# Nanobody variants against a DUF448 domain-containing protein

Our target was the DUF448 domain-containing protein from Mycoplasmopsis synoviae.

Target sequence: MKNEKNNITRKCIVTSLILPVEKLTRFSFNKTTKELKLDIDKNLKSRGAYFLKNKDNWEILKKRRLLNKTFKYNFTIDIYNDIEKALWGTYEQEKNK

Starting nanobody, numbered sequentially along the chain: EVQLVESGGGVVQPGRSLRLSCAASGFTIGNKEMHWVRQAPGKGLEWIGNIFGEISPKYNPSLKSLVTISRDDSTNTLYLQMNSLRAEDTAIYYCARSPYVGLLMVNPQGLQSWGKGTLVTVSS

Every structure and outcome here was computed with a structural model, so take them as plausible predictions that no measurement has confirmed.

## Round 1: Y100L

Let's begin in the nanobody's CDR3 loop with Y100L, which was predicted to be very harmful. In the starting design, Tyr100 lay against the target's Lys37 and Leu44. With leucine there, the model could not place the binder reliably. A broad aromatic ring may have covered the hydrocarbon parts of those side chains in a way leucine could not. The start remained our working design, the best so far.

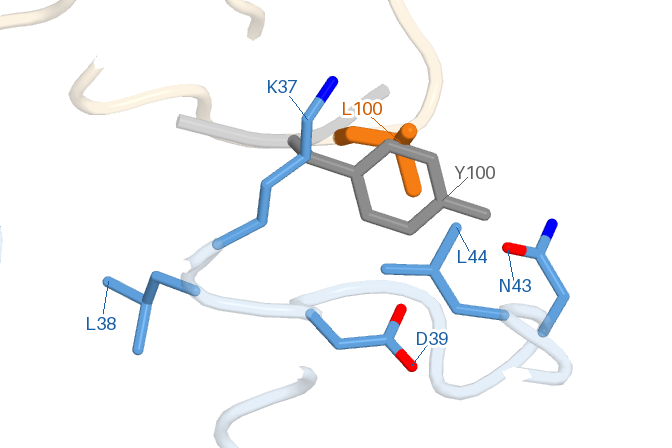
Y100L near the target's Lys37, Leu38 and Leu44, with the old side chain gray, the new one orange and target residues blue. These views use one predicted model apiece and draw its polar contacts as dashes; some don't hold up in repeat predictions, and the text doesn't count them.

## Round 2: E54H

With E54H, in CDR2, predicted affinity fell. Glu54 had rested on the target's Gly89 and hydrogen-bonded to its Thr90. The mutant gave no trustworthy structure of the complex, so we can only infer that a histidine ring was a poor substitute for a flexible hydrogen-bond acceptor. Glutamate stayed.

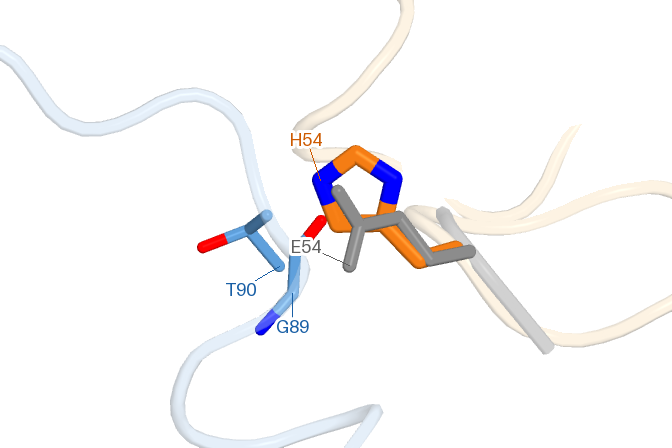
E54H beside the target's Gly89 and Thr90.

## Round 3: V101E

Back in CDR3, V101E scored far below the working design. Val101 had done two jobs: it made a backbone-to-backbone hydrogen bond with Leu38, on a target strand, and it nestled against that leucine and the target's Ile40. The mutant had no dependable binding mode. Presumably a charged carboxylate was costly to hold against such greasy neighbours, and the mutation was dropped.

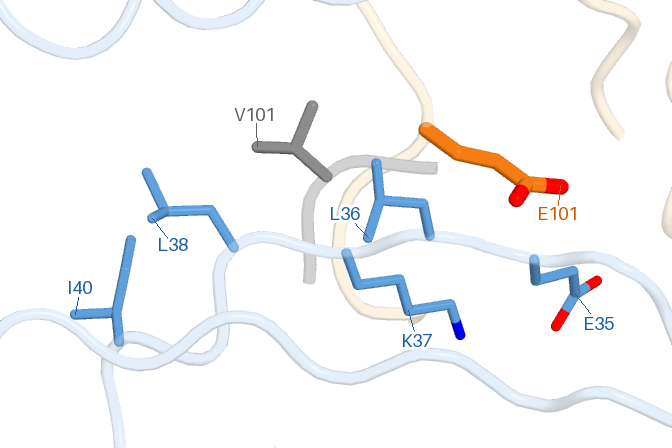
V101E with target residues Leu36, Lys37, Leu38 and Ile40.

## Round 4: V101A

What about V101A at the same site? Computed binding went down relative to the working design, and again the binder's placement was uncertain. Alanine brought no charge, but it lacked the branches with which valine had reached the target's Leu38 and Ile40. That suggested a need for some hydrophobic bulk here, and Val101 was retained.

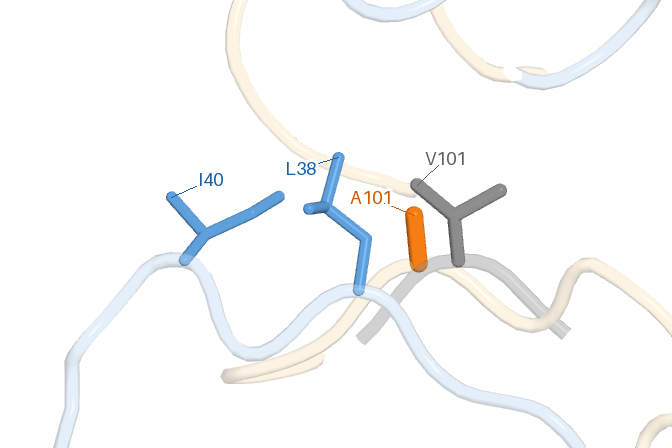
V101A next to Leu38 and Ile40 of the target.

## Round 5: I55M

The CDR2 mutation I55M was predicted to be harmless, though no improvement. Ile55 had leaned on Asp82 and Lys85 of a target helix, whereas methionine met Ala86. The binder's Lys58 lost its salt bridge to the target's Asp82, while CDR3 picked up contacts with target residues Phe27, Lys37 and Asp41. The gains and losses may have cancelled, and the working design kept isoleucine.

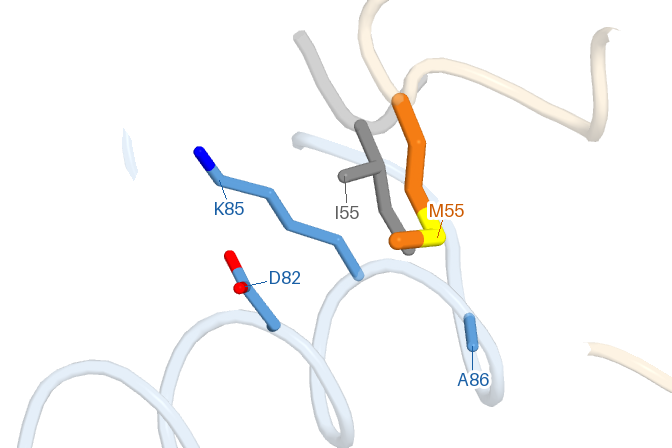
I55M alongside the target's Asp82, Lys85 and Ala86.

## Round 6: L103R

Predicted affinity fell steeply with L103R. In CDR3, Leu103 had sat among the target's Leu36, Leu38 and Ile83, where strand and helix met, with its backbone hydrogen-bonded to that of Leu36. The model found no convincing arrangement for the arginine variant. A long, charged side chain probably could not be accommodated in that nonpolar cluster, and leucine stayed.

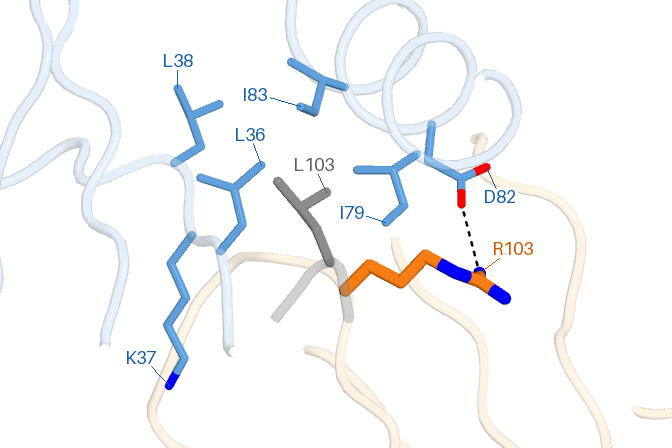
L103R among target residues Leu36, Leu38, Asp82 and Ile83.

## Round 7: G53F

G53F, in CDR2, scored level with the working design. Gly53 had only grazed the target's Tyr91. Phenylalanine reached the target's Gly89, while over in CDR3, Met105 lost touch with the target's Glu35. Apparently there was room for a ring but no net reward for adding one, and it was not carried forward.

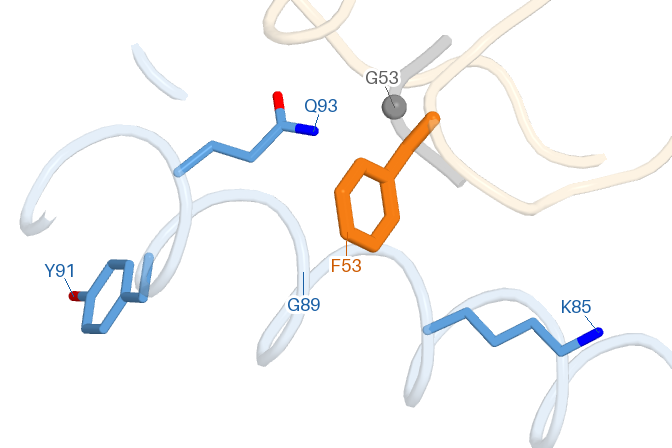
G53F near the target's Lys85, Gly89 and Tyr91.

## Round 8: N31R

Now to CDR1, where N31R was predicted to be helpful. Asn31 had made only glancing contact with the target's Ile40, Tyr91 and Lys95. Arginine lay against Tyr91 and formed a salt bridge with the target's Glu94. Its length and positive tip plausibly suited a surface offering both an aromatic ring and an acid. N31R entered the working design.

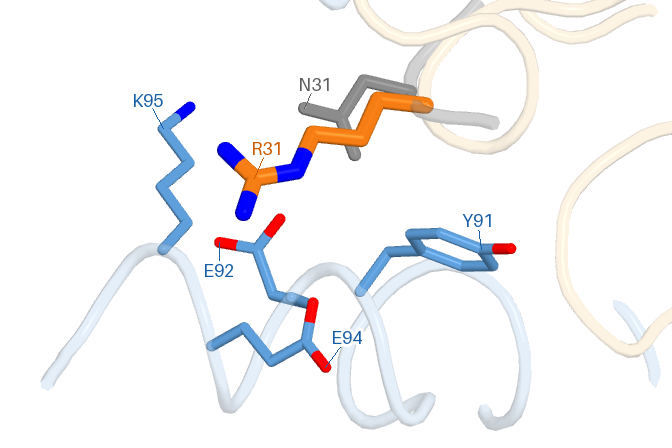
N31R with the target's Tyr91, Glu94 and Lys95.

## Round 9: M105G

On top of Arg31 came M105G, in CDR3, and computed binding went up. Met105 had touched the target's Lys34 and Glu35 and shared a backbone hydrogen bond with Lys34. Glycine hardly met either residue.

But consider its neighbour. The binder's Leu104 gained a backbone hydrogen bond to the target's Leu36, plus packing against that residue and the target's Ile79. Glycine's flexibility may have let the loop seat this leucine more fully. The working design now carried N31R and M105G.

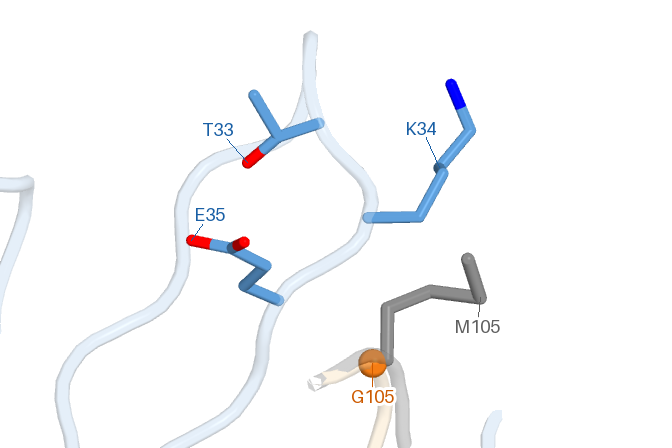
M105G beside target residues Thr33, Lys34 and Glu35.

## Round 10: I55R

I55R was computed to be unfavorable. Where isoleucine had contacted the target's Asp82 and Lys85, arginine engaged only Asp82, adding a salt bridge. Meanwhile, the binder's Arg31 came off the target's Tyr91, framework residue Asp73 lost its hydrogen bond to that tyrosine, and the binder's Glu54 lost its bond to the backbone of target Thr90. The new charge pair seemed to cost more in its surroundings than it earned, and Ile55 remained.

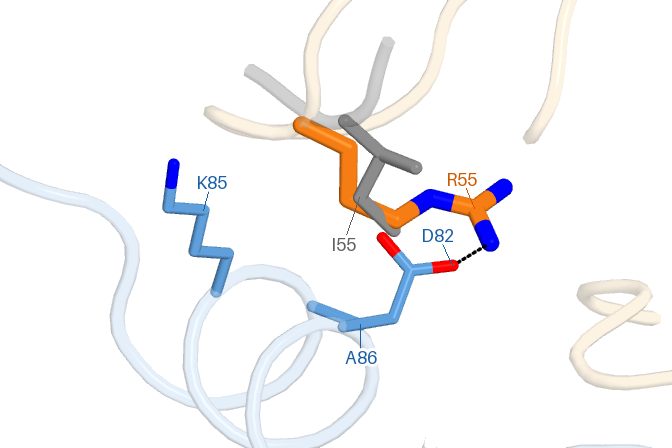
I55R next to the target's Asp82, Lys85 and Ala86.

## Round 11: E54G

E54G scored below the working design and was set aside. By now, Glu54 lay against the target's Gly89 and Thr90, with hydrogen bonds to the threonine that included its backbone. Glycine merely brushed the target's Lys85, and the binder's Arg31 and Ile55 lost their packing too. CDR3 gained contacts with the target's Lys37 and Asp41, evidently too little to compensate. Glutamate may therefore have helped position the residues around it.

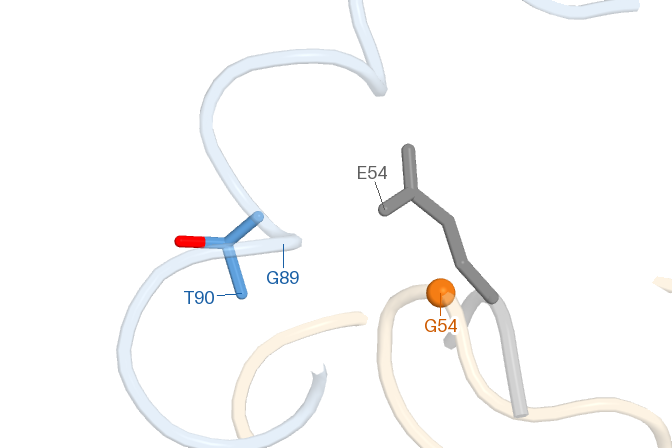
E54G with Gly89 and Thr90 of the target.

## Round 12: L104F

With L104F, in CDR3, computed binding went down. Leu104 had fitted among the target's Lys34, Leu36, Tyr73, Phe75 and Ile79. Phenylalanine preserved the backbone bond to Leu36 but no longer packed against it or Lys34. Farther away, the binder's Glu54 lost its hold on the target's Thr90. Perhaps the larger, flatter side chain shifted how the whole nanobody sat. Leucine was kept.

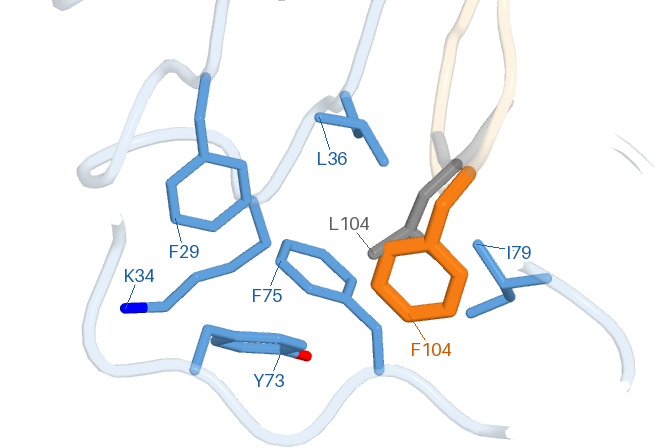
L104F among the target's Lys34, Leu36, Tyr73, Phe75 and Ile79.

## Round 13: E54H

E54H came up again, now alongside Arg31 and Gly105, and was predicted to be very harmful. Histidine still touched the target's Gly89 but made none of glutamate's bonds to Thr90. The binder's Lys58 also lost its salt bridge to target Asp82, and binder residues Arg31 and Asp73 lost interactions with target Tyr91. This supported the idea that bonding to Thr90 steadied a wider region, and Glu54 stayed.

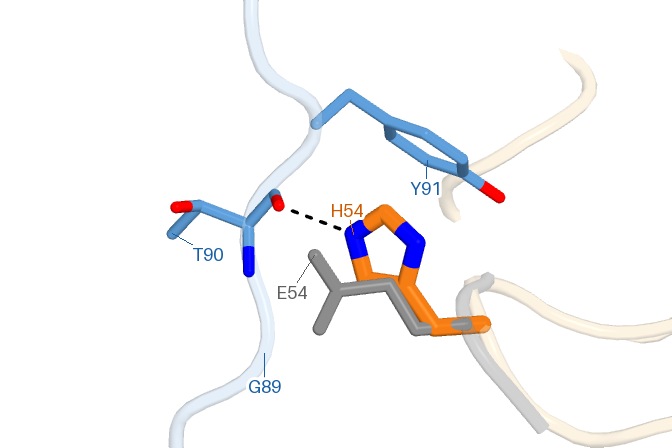
E54H near target residues Gly89, Thr90 and Tyr91.

## Round 14: T28N

Predicted affinity was essentially unchanged by T28N, in CDR1. Thr28 had just skimmed the target's Tyr91, and asparagine made no consistent contact at all. Exchanging small polar residues at the fringe probably put little at stake. The working design retained threonine.

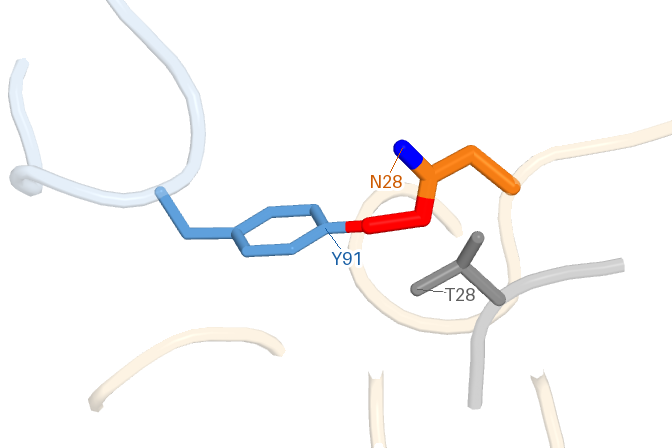
T28N and the target's Tyr91.

## Round 15: G102S

G102S, in CDR3, was computed to be favorable. Glycine and serine each made only faint contact with the target's Leu36, so the contacts did not explain the gain. One possibility was that serine, having less backbone freedom, steadied the stretch between the binder's Val101 and Leu103. G102S joined N31R and M105G in the working design.

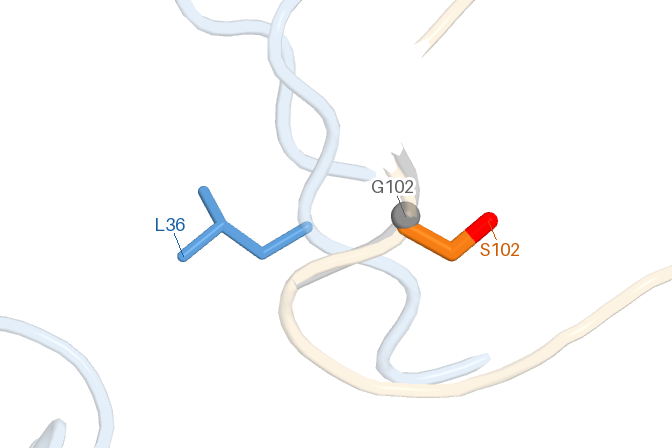
G102S beside Leu36 of the target.

## Round 16: F52N

Computed binding went down sharply with F52N, in CDR2. Phe52 had pressed against Ala86 on the target helix, whereas asparagine found no lasting partner. The binder's Glu54 also lost contact with target Gly89 and its bond to the Thr90 backbone, and the binder's Arg31 left target Tyr91. The bulky nonpolar ring likely braced this side of the interface as a short amide could not. Phe52 was kept.

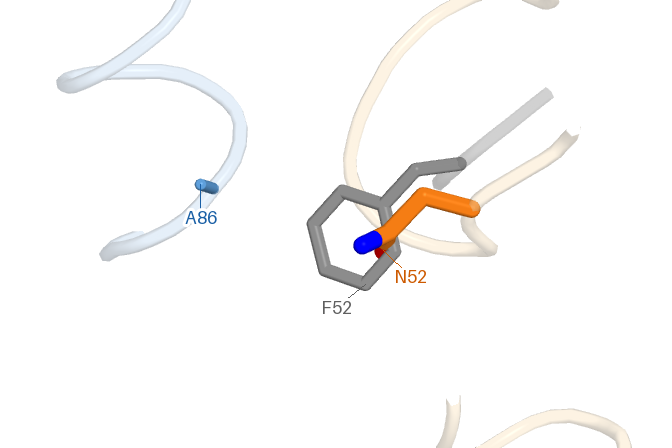
F52N next to the target's Ala86.

## Round 17: P99A

P99A, in CDR3, was predicted to be harmless, scoring about the same as the working design. Pro99 had lightly touched the target's Asp41, and alanine was similarly loose against its Ile40, Asp41 and Asn43. Proline's rigid ring seemed dispensable here, but with no gain from replacing it, it stayed.

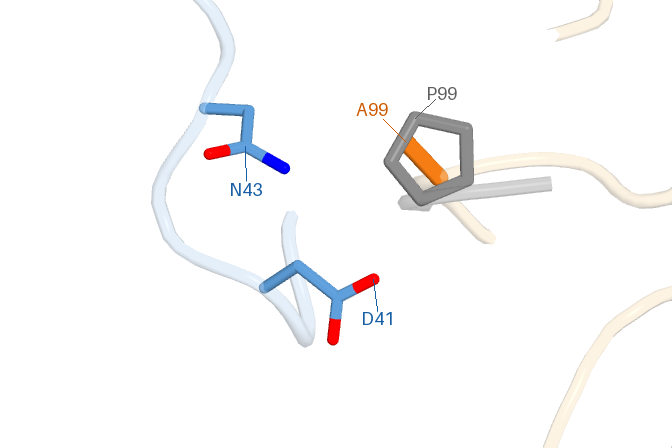
P99A near the target's Asp41 and Asn43.

## Round 18: L104F

L104F returned, this time with Ser102 present, and scored far below the working design. Phenylalanine held on to the target's Lys34, Tyr73 and Ile79 and the backbone bond to Leu36, but gave up leucine's packing against Leu36 and Phe75. Next door, the binder's Leu103 traded contact with target Asp82 for target Lys37. In both backgrounds, then, the ring seemed a poorer fit despite its aromatic neighbours, and it was not adopted.

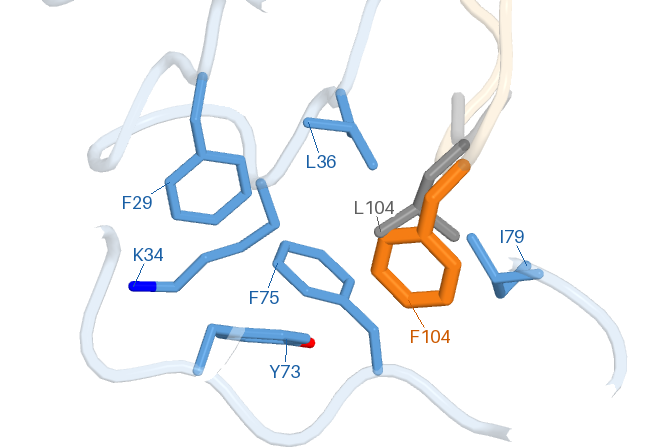
L104F with target residues Phe29, Lys34, Leu36, Tyr73, Phe75 and Ile79.

## Round 19: L104D

Predicted affinity fell with L104D. Aspartate maintained the backbone bond to the target's Leu36, but of leucine's packing partners only Ile79 remained. The binder's Leu103 again swapped target Asp82 for Lys37, and its Asn107 gained contact with target Glu35. A short, charged side chain probably left this largely hydrophobic site poorly filled. Leu104 remained.

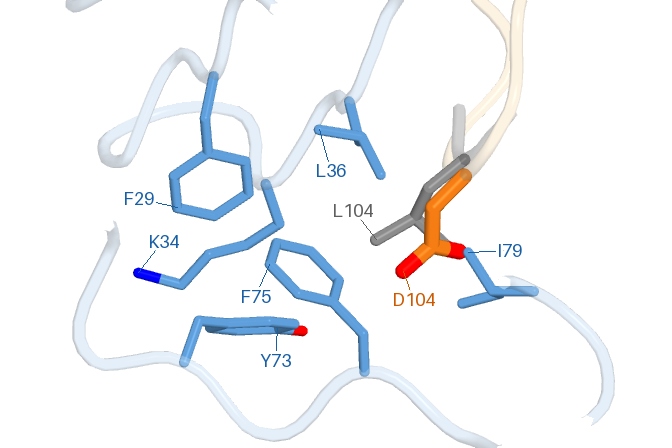
L104D among Lys34, Leu36, Tyr73, Phe75 and Ile79 of the target.

## N31R, G102S and M105G together

The best design overall carried N31R, G102S and M105G. In predicted binding it scored far above the start, and its interface was modelled with confidence.

Final sequence: EVQLVESGGGVVQPGRSLRLSCAASGFTIGRKEMHWVRQAPGKGLEWIGNIFGEISPKYNPSLKSLVTISRDDSTNTLYLQMNSLRAEDTAIYYCARSPYVSLLGVNPQGLQSWGKGTLVTVSS

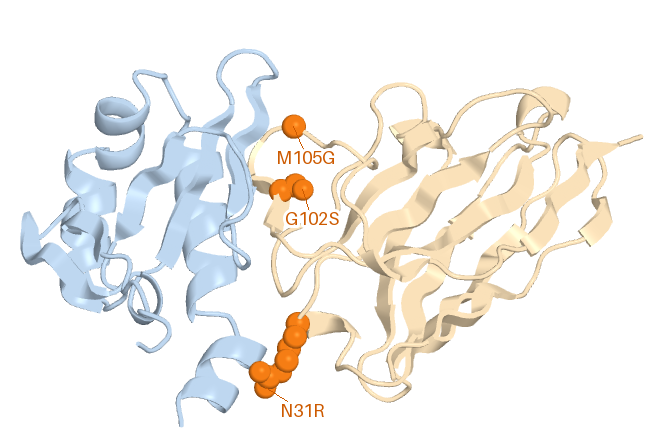
The whole final complex, with the target pale blue, the binder pale orange and the side chains that differ from the start as orange spheres.

So what did the predictions favor against this target? At the centre, they favored a CDR3 that paired its backbone with the target's Leu36 and Leu38 and presented well-fitted nonpolar side chains. That meant an aromatic Tyr100 over target Lys37, a branched Val101 on target Leu38, Leu103 between strand and helix, and Leu104 beside the target's Tyr73, Phe75 and Ile79. Serine at binder position 102 and glycine at 105 were preferred despite scarcely touching the target, possibly through effects on loop shape.

In CDR2, the predictions favored an aromatic Phe52 on target Ala86, Glu54 hydrogen-bonded to target Thr90, and a nonpolar isoleucine or methionine at 55. In CDR1 they favored arginine at 31, against target Tyr91. Its salt bridge to target Glu94 was absent from the final model, where it lay near the target's like-charged Lys95, so the benefit could not be assigned to charge alone. The binder's Lys58 and Asp73 supplied further polar contacts but were never mutated.

The changes tried at binder positions 28, 53 and 99 made little computed difference. What the predictions disfavored was putting charge at 101, 103 or 104, shrinking the side chains at 52, 100 or 101, giving up Glu54, or placing a phenylalanine ring at 104. And as arginine at 55 illustrated, they did not reward a new salt bridge that came with the loss of contacts around it.